# Side-chain replacements in an antibody Fv against an XRE family regulator

The target is a bacterial transcriptional regulator of the XRE family.

Target sequence: MDNINLKFGKKLRQLRTERNMTQEELAEKSGIDYKYLQKLEGQSPSSPTLSTLEKLAVGLDITIIQLLSDIQ

Starting Fv, numbered sequentially along each chain: VH: EVQLQQSGTVLARPGASVKMSCEASGYDFTKSRAHWVKQRPGQGLEWIGAINPGNGKTSYIQKFKGKAKLTAVTSTTSVYMELSSLTNEDSAVYYCTLDNHVTLDEYWGQGTLVTVSA VL: EIVLTQSPVTLSVTPGDSVSLSCRASRDVDIGVHWFQQTSHESPRLLIKYASELDSGIPSRFSGSGSGTDFTLSINSVETEDFGMYFCQQVYKEPQTFGGGTKLEIK

The predicted pose of the binder on its target:
């Protein structure tokens, strides 16, 4: 359970940093609060909803499939 | 322990400006955002805005754009809020808050009372 | 802005009762809701983070649940120190917003 959320948080951080984006930039482009993004990339991440995934994918300019790829 | 110490009570006249402070101790505040919250007597809480002390970037709720100005001074680990063109509606307690960037816990100051009267 | 509507506005109970307080968001906020307690003349005290996570040092009689638009704060066996105001806050989308509050008072 917690393992998949941690893996997603790491993938999210990787995708963000590859694009030279700060957490503030990704939060702004995704339309979510900076505090919530910190939660997802943090030490005790939540499981994001499909709606949150869609917003993050938009913010990164990728598909949800790309966002979730290789996180197992 | 992280502590937020806010400046003291302000008595002001309508039309004046006030600048209040919030000093953080026991924490590197450049790694998080500081927030300001308004509470009028007998009323709820209102988010005003936030500042990232590390880069000075601010955000405000629309109601407070042009009304509130947030600044930070990293050498004294302090955040400031200036309110302009004061009216009776600005009479309230103002809280500063700071997030722990690791645990995501929130720290709250004791509040600054602002009273605006003719 | 995301509007948070708290109900009831006032809840009158006897110590030992168990109660639930509601917070409803005008839009989906995932699990991004915090709950605060405020007793008179003090700063708000964080109780619950992200819908269900108990903040450090908060008694286990407090609990939170919900996601999306419907959130609940529960207090199992209210104690005399629990009387006061309770606020929810959404931290999912800027600008952050608070509910109008629920007053928990002694019957």
């Amino acid at each position: 359970m917690d393992n998949i959320n941690l893996k997603f948080g790491k993938k999210l951080r990787q995708l963000r940093t590859e694009r030279n984006m700060t957490q503030e930039e990704l939060a702004e482009k995704s339309g979510i609060d900076y505090k919530y993004l910190q939660k997802l990339e943090g030490q005790s991440p939540s499981s994001p909803t499909l709606s949150t995934l869609e917003k993050l994918a938009v913010g990164l300019d990728i598909t949800i499939i790309q966002l979730l790829s290789d996180i197992q | 322990e992280v502590q937020l110490q806010q400046s003291g009570t302000v008595l002001a006249r309508p039309g004046a400006s006030v600048k209040m402070s919030c000093e953080a101790s026991g924490y590197d505040f450049t790694k998080s955002r500081a927030h300001w919250v308004k509470q009028r007597p007998g009323q709820g809480l209102e988010w005003i805005g936030a500042i990232n002390p590390g880069n000075g970037k601010t955000s405000y709720i629309q109601k407070f754009k042009g009304k509130a100005k947030l600044t930070a001074v990293t050498s004294t680990t302090s955040v400031y809020m200036e309110l302009s063109s004061l009216t009776n509606e600005d009479s309230a307690v103002y809280y500063c808050t700071l997030d722990n960037h690791v645990t995501l816990d929130e720290y709250w100051g004791q509040g600054t009372l602002v009273t605006v009267s003719a | 802005e995301i509007v948070l509507t708290q109900s009831p506005v006032t809840l009158s109970v006897t110590p030992g009762d168990s109660v639930s307080l509601s917070c409803r968001a005008s839009r989906d906020v995932d699990i991004g809701v915090h709950w605060f307690q405020q007793t008179s003349h003090e700063s708000p005290r964080l109780l619950i983070k992200y819908a269900s996570e108990l903040d450090s040092g908060i008694p286990s009689r407090f609990s939170g649940s919900g996601s999306g638009t419907d959130f609940t704060l529960s207090i199992n066996s209210v104690e005399t120190e629990d009387f006061g105001m309770y606020f929810c806050q959404q931290v999912y989308k800027e600008p952050q917003t608070f509910g109008g509050g629920t007053k928990l008072e002694i019957k």

All structures and binding changes described here are computed predictions, not observations.

1. With heavy-chain Asp99Pro in CDR-H3, the antibody is predicted to bind far worse than the starting baseline. The aspartate forms a salt bridge with target Lys35, whereas the variant has no reliable binding pose. Proline removes the charge and constrains the backbone, and either effect could be responsible.

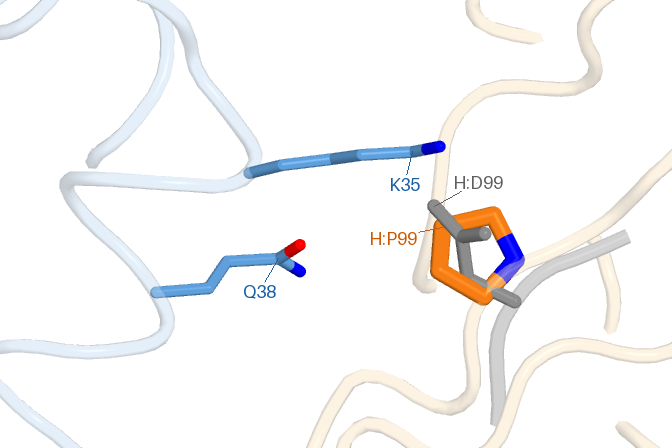
Heavy-chain Asp99Pro near target Lys35 and Gln38, with the old side chain gray, the new one orange and target residues blue. In every panel, a dashed line is a polar contact in that particular model; only those that persist from model to model count as bonds in the text.

2. Light-chain Tyr92Gly and Gln96Leu, both in CDR-L3, are computed to be strongly unfavorable. Tyr92 packs against target Ile32 and Tyr36 and hydrogen-bonds to Thr52, Lys55 and, backbone to backbone, Asp33. Light-chain Gln96 also hydrogen-bonds to target Asp33. The variant's placement is uncertain, but losing both a ring and an amide plausibly undoes much of this network.

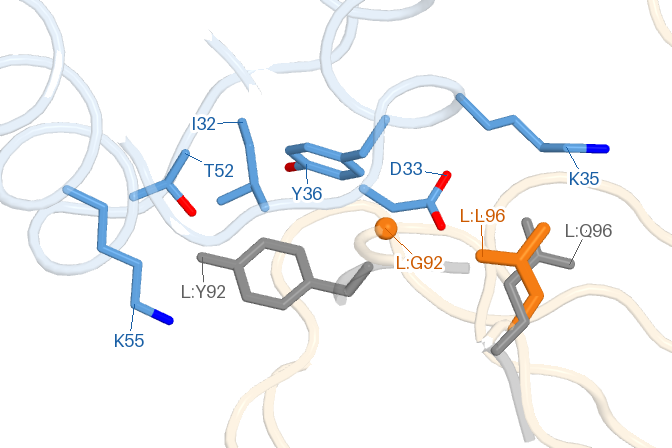
Light-chain Tyr92Gly and Gln96Leu on the baseline pose, with target Ile32, Asp33, Tyr36, Thr52 and Lys55.

3. The next replacement is light-chain Asp30Phe in CDR-L1, and predicted binding worsens sharply. The aspartate hydrogen-bonds to target Tyr36, Thr49 and Thr52. No dependable pose emerges with phenylalanine, whose bulky, nonpolar ring probably suits this cluster of hydroxyl groups poorly.

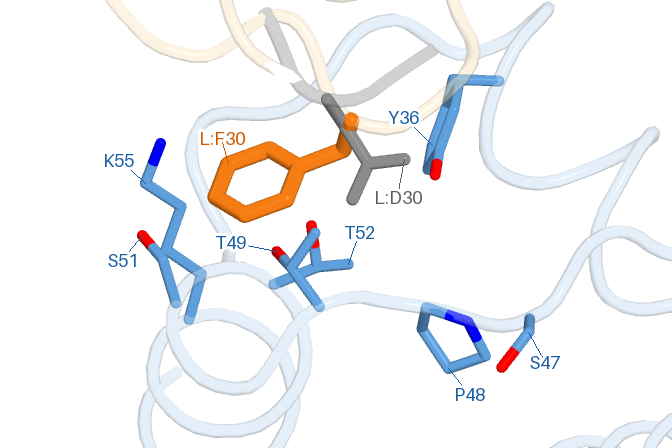
Light-chain Asp30Phe on the baseline pose, with target Tyr36, Thr49 and Thr52.

4. Given heavy-chain Arg33Ser in CDR-H1 and light-chain Gly32Tyr in CDR-L1, the variant is expected to fall far short of the baseline. The arginine forms a salt bridge with target Glu24 and rests on Tyr34, while the glycine just grazes target Tyr36. Serine cannot supply that bridge and tyrosine may crowd the interface, but the new pose is uncertain and the effects cannot be separated.

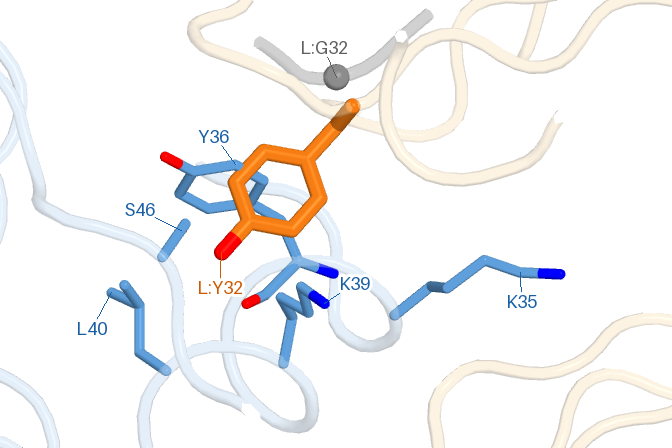
Light-chain Gly32Tyr on the baseline pose, with target Lys35, Tyr36 and Lys39.

5. As for light-chain Asp28Gln in CDR-L1, the antibody ends up with far weaker predicted binding. The aspartate only brushes target Thr49 and Ser51, yet the variant cannot be placed reliably. These marginal contacts do not explain so large a loss.

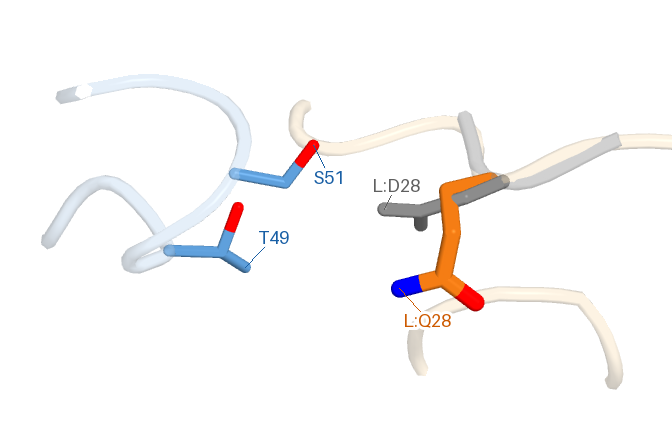
Light-chain Asp28Gln on the baseline pose, with target Thr49 and Ser51.

6. Heavy-chain Leu104Phe in CDR-H3, together with light-chain Asp28Ser, is modelled as highly unfavorable. The leucine lies against target Gln38 and Lys39, where a rigid ring may fit poorly. However, the new contacts are unresolved, and variant 5 suggests that losing light-chain Asp28 could be enough by itself.

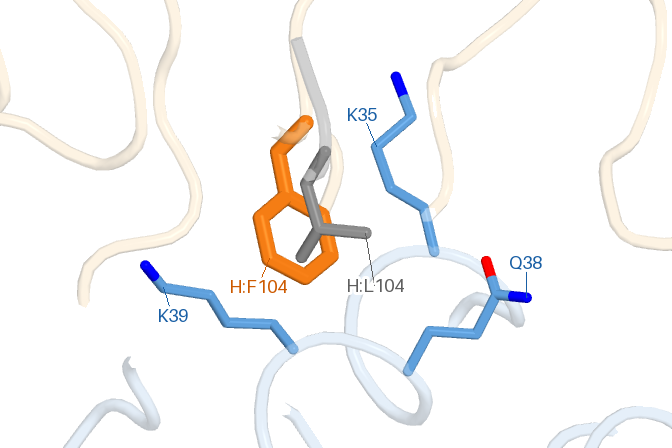
Heavy-chain Leu104Phe beside target Lys35, Gln38 and Lys39.

7. Here the replacements are heavy-chain Arg33Tyr and light-chain Asp28Arg, and computed binding drops steeply. No clear pose is found. Tyrosine cannot reproduce the salt bridge to target Glu24, and the light-chain replacement reverses a charge near target Thr49 and Ser51. Either could account for the result.

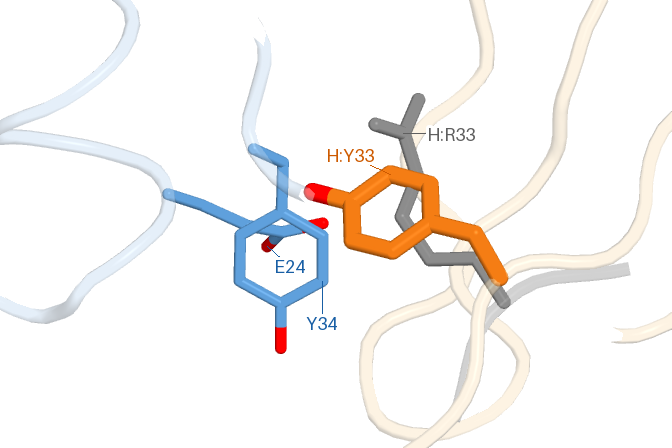
Heavy-chain Arg33Tyr on the baseline pose, with target Glu24 and Tyr34.

8. Given light-chain Asp30Ser and Ile31Val in CDR-L1, binding is expected to be far below the baseline. The variant's geometry is uncertain, but both side chains shrink. Serine may fail to reach the aspartate's partners, target Tyr36, Thr49 and Thr52, while valine may loosen the isoleucine's packing against target Tyr36 and Ser46.

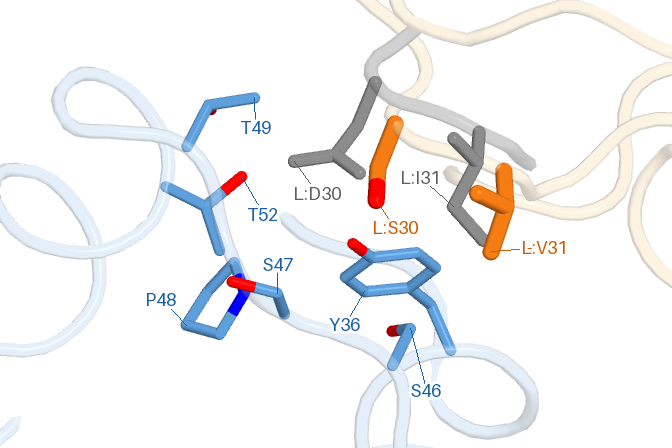
Light-chain Asp30Ser and Ile31Val on the baseline pose, with target Tyr36, Ser46, Thr49 and Thr52.

9. With light-chain Tyr50Val in CDR-L2, the antibody is predicted to bind far worse. The tyrosine lies against target Lys39, and an aromatic ring offers a broad surface for a lysine's hydrocarbon stem. Valine, which yields no trustworthy pose, is probably too short to do the same.

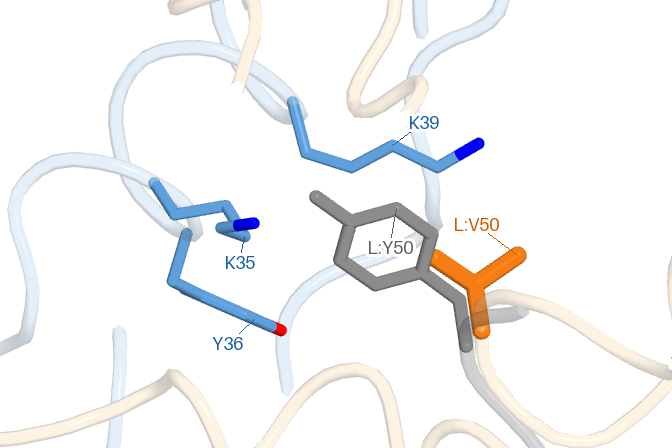
Light-chain Tyr50Val on the baseline pose, with target Lys35, Tyr36 and Lys39.

10. Light-chain Val91Pro and Tyr92Lys in CDR-L3 are computed to be unfavorable. The valine packs against target Lys35, and the tyrosine contacts target Ile32, Asp33, Tyr36, Thr52 and Lys55. The new arrangement is unclear, but proline may distort the loop, and lysine would bring positive charge toward target Lys55. The starting design remains the baseline.

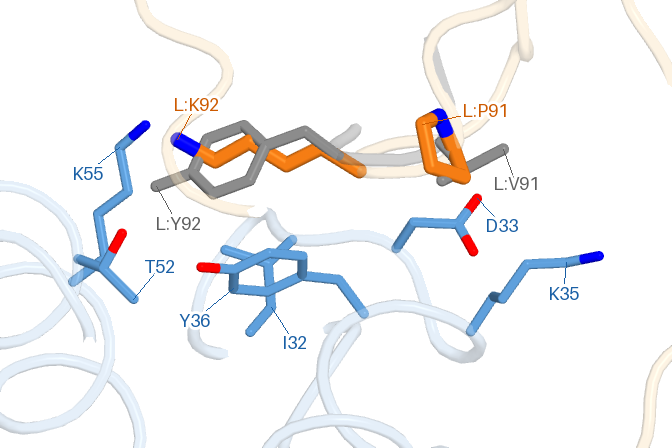
Light-chain Val91Pro and Tyr92Lys on the baseline pose, with target Ile32, Lys35, Tyr36 and Lys55.

11. The next replacement is heavy-chain Leu104Gln, and predicted binding improves. Leucine packs against target Gln38 and Lys39, whereas glutamine here keeps only the Lys39 contact. No new bond explains the gain, although an amide may be better suited to these polar surroundings. This variant becomes the baseline.

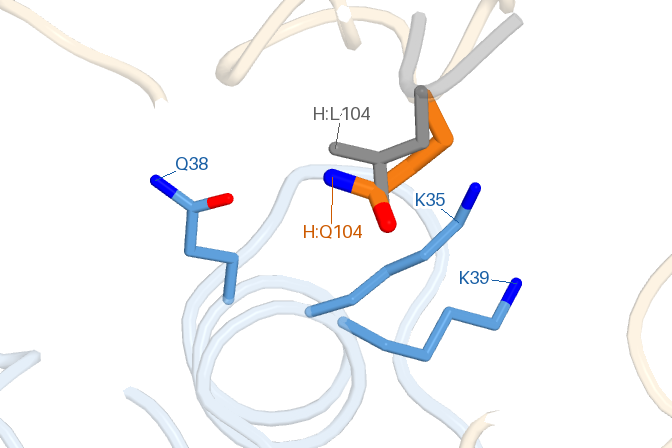
Heavy-chain Leu104Gln beside target Lys35, Gln38 and Lys39.

12. Given light-chain Lys93Arg in CDR-L3, the variant is expected to bind about as well as the baseline. Lysine skims target Gly31, Ile32 and Asp33, and arginine just reaches Gly31 and Asp33. Exchanging one positive side chain for another seems to matter little at this peripheral position, and the baseline keeps lysine.

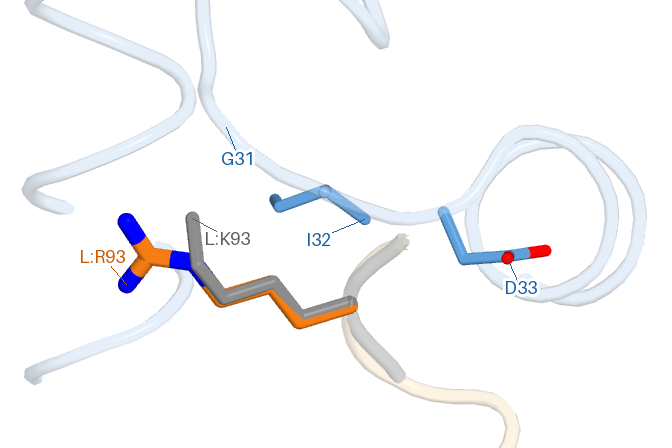
Light-chain Lys93Arg beside target Gly31, Ile32 and Asp33.

13. As for light-chain Tyr50Val on the new baseline, predicted binding again ends up far worse. The ring that rests on target Lys39 is removed, and the pose becomes unreliable. Heavy-chain Gln104 contacts the same lysine but apparently cannot compensate.

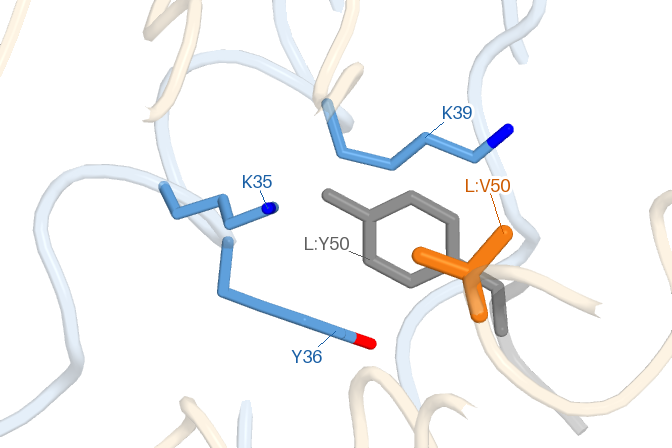
Light-chain Tyr50Val on the current baseline pose, with target Lys35, Tyr36 and Lys39.

14. Heavy-chain Arg33Met and Asp99Ala are modelled as strongly unfavorable. The original residues form salt bridges with target Glu24 and Lys35, respectively, and neither neutral replacement can do so. The variant has no well-defined pose. Lost charge pairing is a likely cause, though each position's share is unknown.

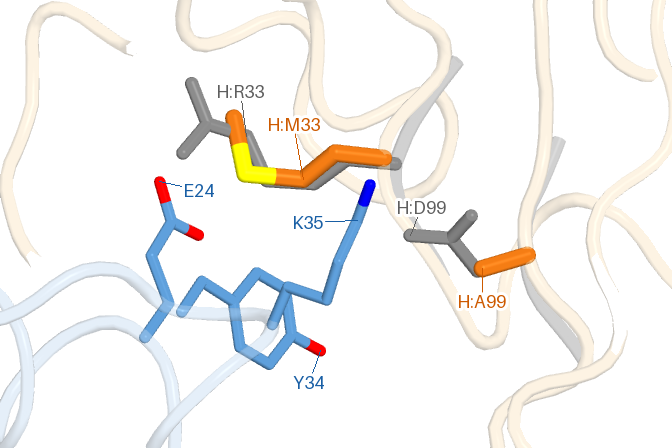
Heavy-chain Arg33Met and Asp99Ala beside target Glu24, Tyr34 and Lys35.

15. Here the replacements are light-chain Tyr50Trp and Gln96Glu, and predicted binding improves greatly. Tryptophan keeps the contact with target Lys39 and spreads its larger ring onto Lys35 and Tyr36. Glutamate gives up glutamine's hydrogen bond to target Asp33 and sits near that like charge, but gains a salt bridge with target Lys35. Elsewhere, heavy-chain His35 now meets target Lys35, and light-chain Ile31 loses its packing against target Tyr36. The wider packing and new bridge plausibly outweigh the costs, although neither replacement is tested alone. Both enter the baseline.

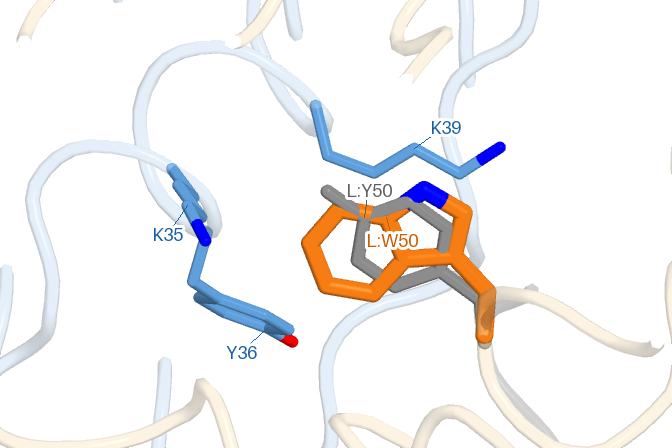
Light-chain Tyr50Trp beside target Lys35, Tyr36 and Lys39.

16. Given heavy-chain Glu106Leu in CDR-H3, the variant is expected to fall short of the baseline. Glutamate forms a salt bridge with target Lys35, while leucine makes no lasting contact. Heavy-chain His35 and Asp99 gain hydrogen bonds to target Tyr34, but heavy-chain His35, Asn55 and Gln104 lose contacts with target Lys35, Glu24 and Lys39, respectively. The result suggests that negative charge around target Lys35 is useful, and the glutamate stays.

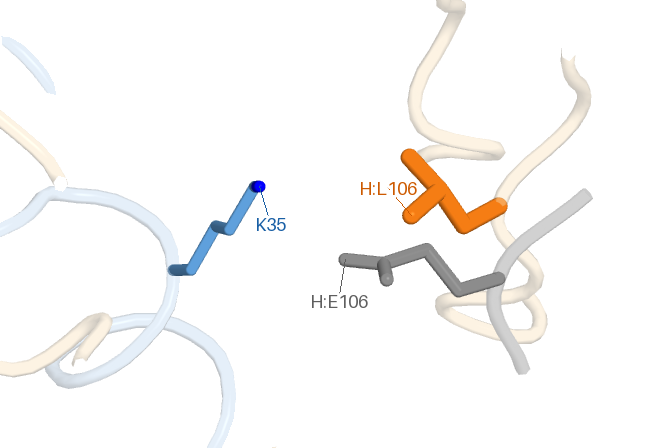
Heavy-chain Glu106Leu near target Lys35.

17. With heavy-chain His101Leu in CDR-H3 and light-chain Lys93Arg, the antibody is predicted to bind better. Histidine scarcely reaches target Gln38, whereas leucine packs against target Tyr34 and makes a backbone hydrogen bond to Gln38. Heavy-chain His35 and Asp99 trade packing against target Lys35 for hydrogen bonds to Tyr34, and heavy-chain Asn55 loses its bond to target Glu24. The arginine remains peripheral and was neutral in variant 12, so the leucine is the likelier contributor, perhaps by giving the tyrosine ring a nonpolar neighbor. Both replacements are carried forward.

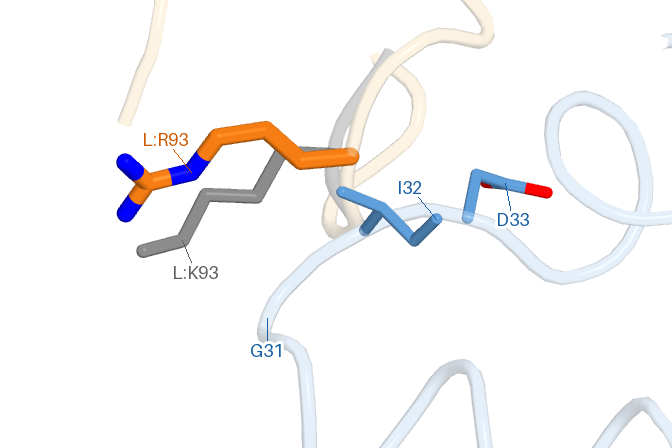
Light-chain Lys93Arg beside target Gly31, Ile32 and Asp33.

18. Light-chain Val91His has essentially no computed effect on binding. Histidine retains valine's packing against target Lys35 and adds a hydrogen bond, but light-chain Glu96 loses its packing against that lysine. The gain and loss may cancel, and the baseline keeps valine.

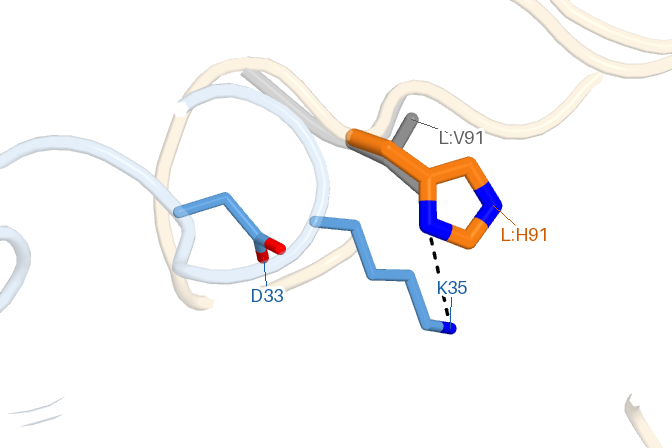
Light-chain Val91His beside target Asp33 and Lys35.

The best design overall is variant 17, which is predicted to bind far better than the start and has a confidently modelled interface. It carries heavy-chain His101Leu and Leu104Gln with light-chain Tyr50Trp, Lys93Arg and Gln96Glu.

Final sequence: VH: EVQLQQSGTVLARPGASVKMSCEASGYDFTKSRAHWVKQRPGQGLEWIGAINPGNGKTSYIQKFKGKAKLTAVTSTTSVYMELSSLTNEDSAVYYCTLDNLVTQDEYWGQGTLVTVSA VL: EIVLTQSPVTLSVTPGDSVSLSCRASRDVDIGVHWFQQTSHESPRLLIKWASELDSGIPSRFSGSGSGTDFTLSINSVETEDFGMYFCQQVYREPETFGGGTKLEIK

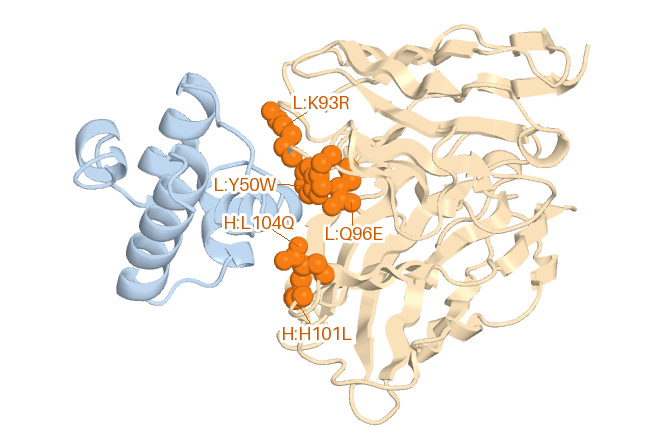
The final complex, with the target pale blue, the antibody pale orange and side chains that differ from the start as orange spheres.

Against this target, the predictions favor complementary charges around a closely packed center. Target Lys35 takes acidic partners at heavy-chain Asp99 and light-chain Glu96. Heavy-chain Glu106 is also preferred over leucine, although its bridge is not evident in the final model. Target Lys39 pairs with light-chain Glu53, while target Glu24 and Glu28 take basic partners at heavy-chain Arg33 and Lys57.

For packing, the predictions favor a large aromatic residue at light-chain position 50, against target Lys35, Tyr36 and Lys39, and light-chain Tyr92 against target Tyr36. Target Tyr34 appears well served by nonpolar heavy-chain Leu101 and by hydrogen bonds from heavy-chain His35 and Asp99. Polar patches favor polar partners, notably heavy-chain Gln104, which finally rests on target Gln38, and light-chain Asp30, which finally hydrogen-bonds to target Tyr36 and Ser46.

Light-chain positions 91 and 93 tolerate histidine and arginine, respectively. The predictions argue against removing the tested salt bridges, trading the light-chain rings at 50 and 92 for nonaromatic residues, or replacing light-chain Asp30. They also favor keeping light-chain Asp28, however slight its contacts appear.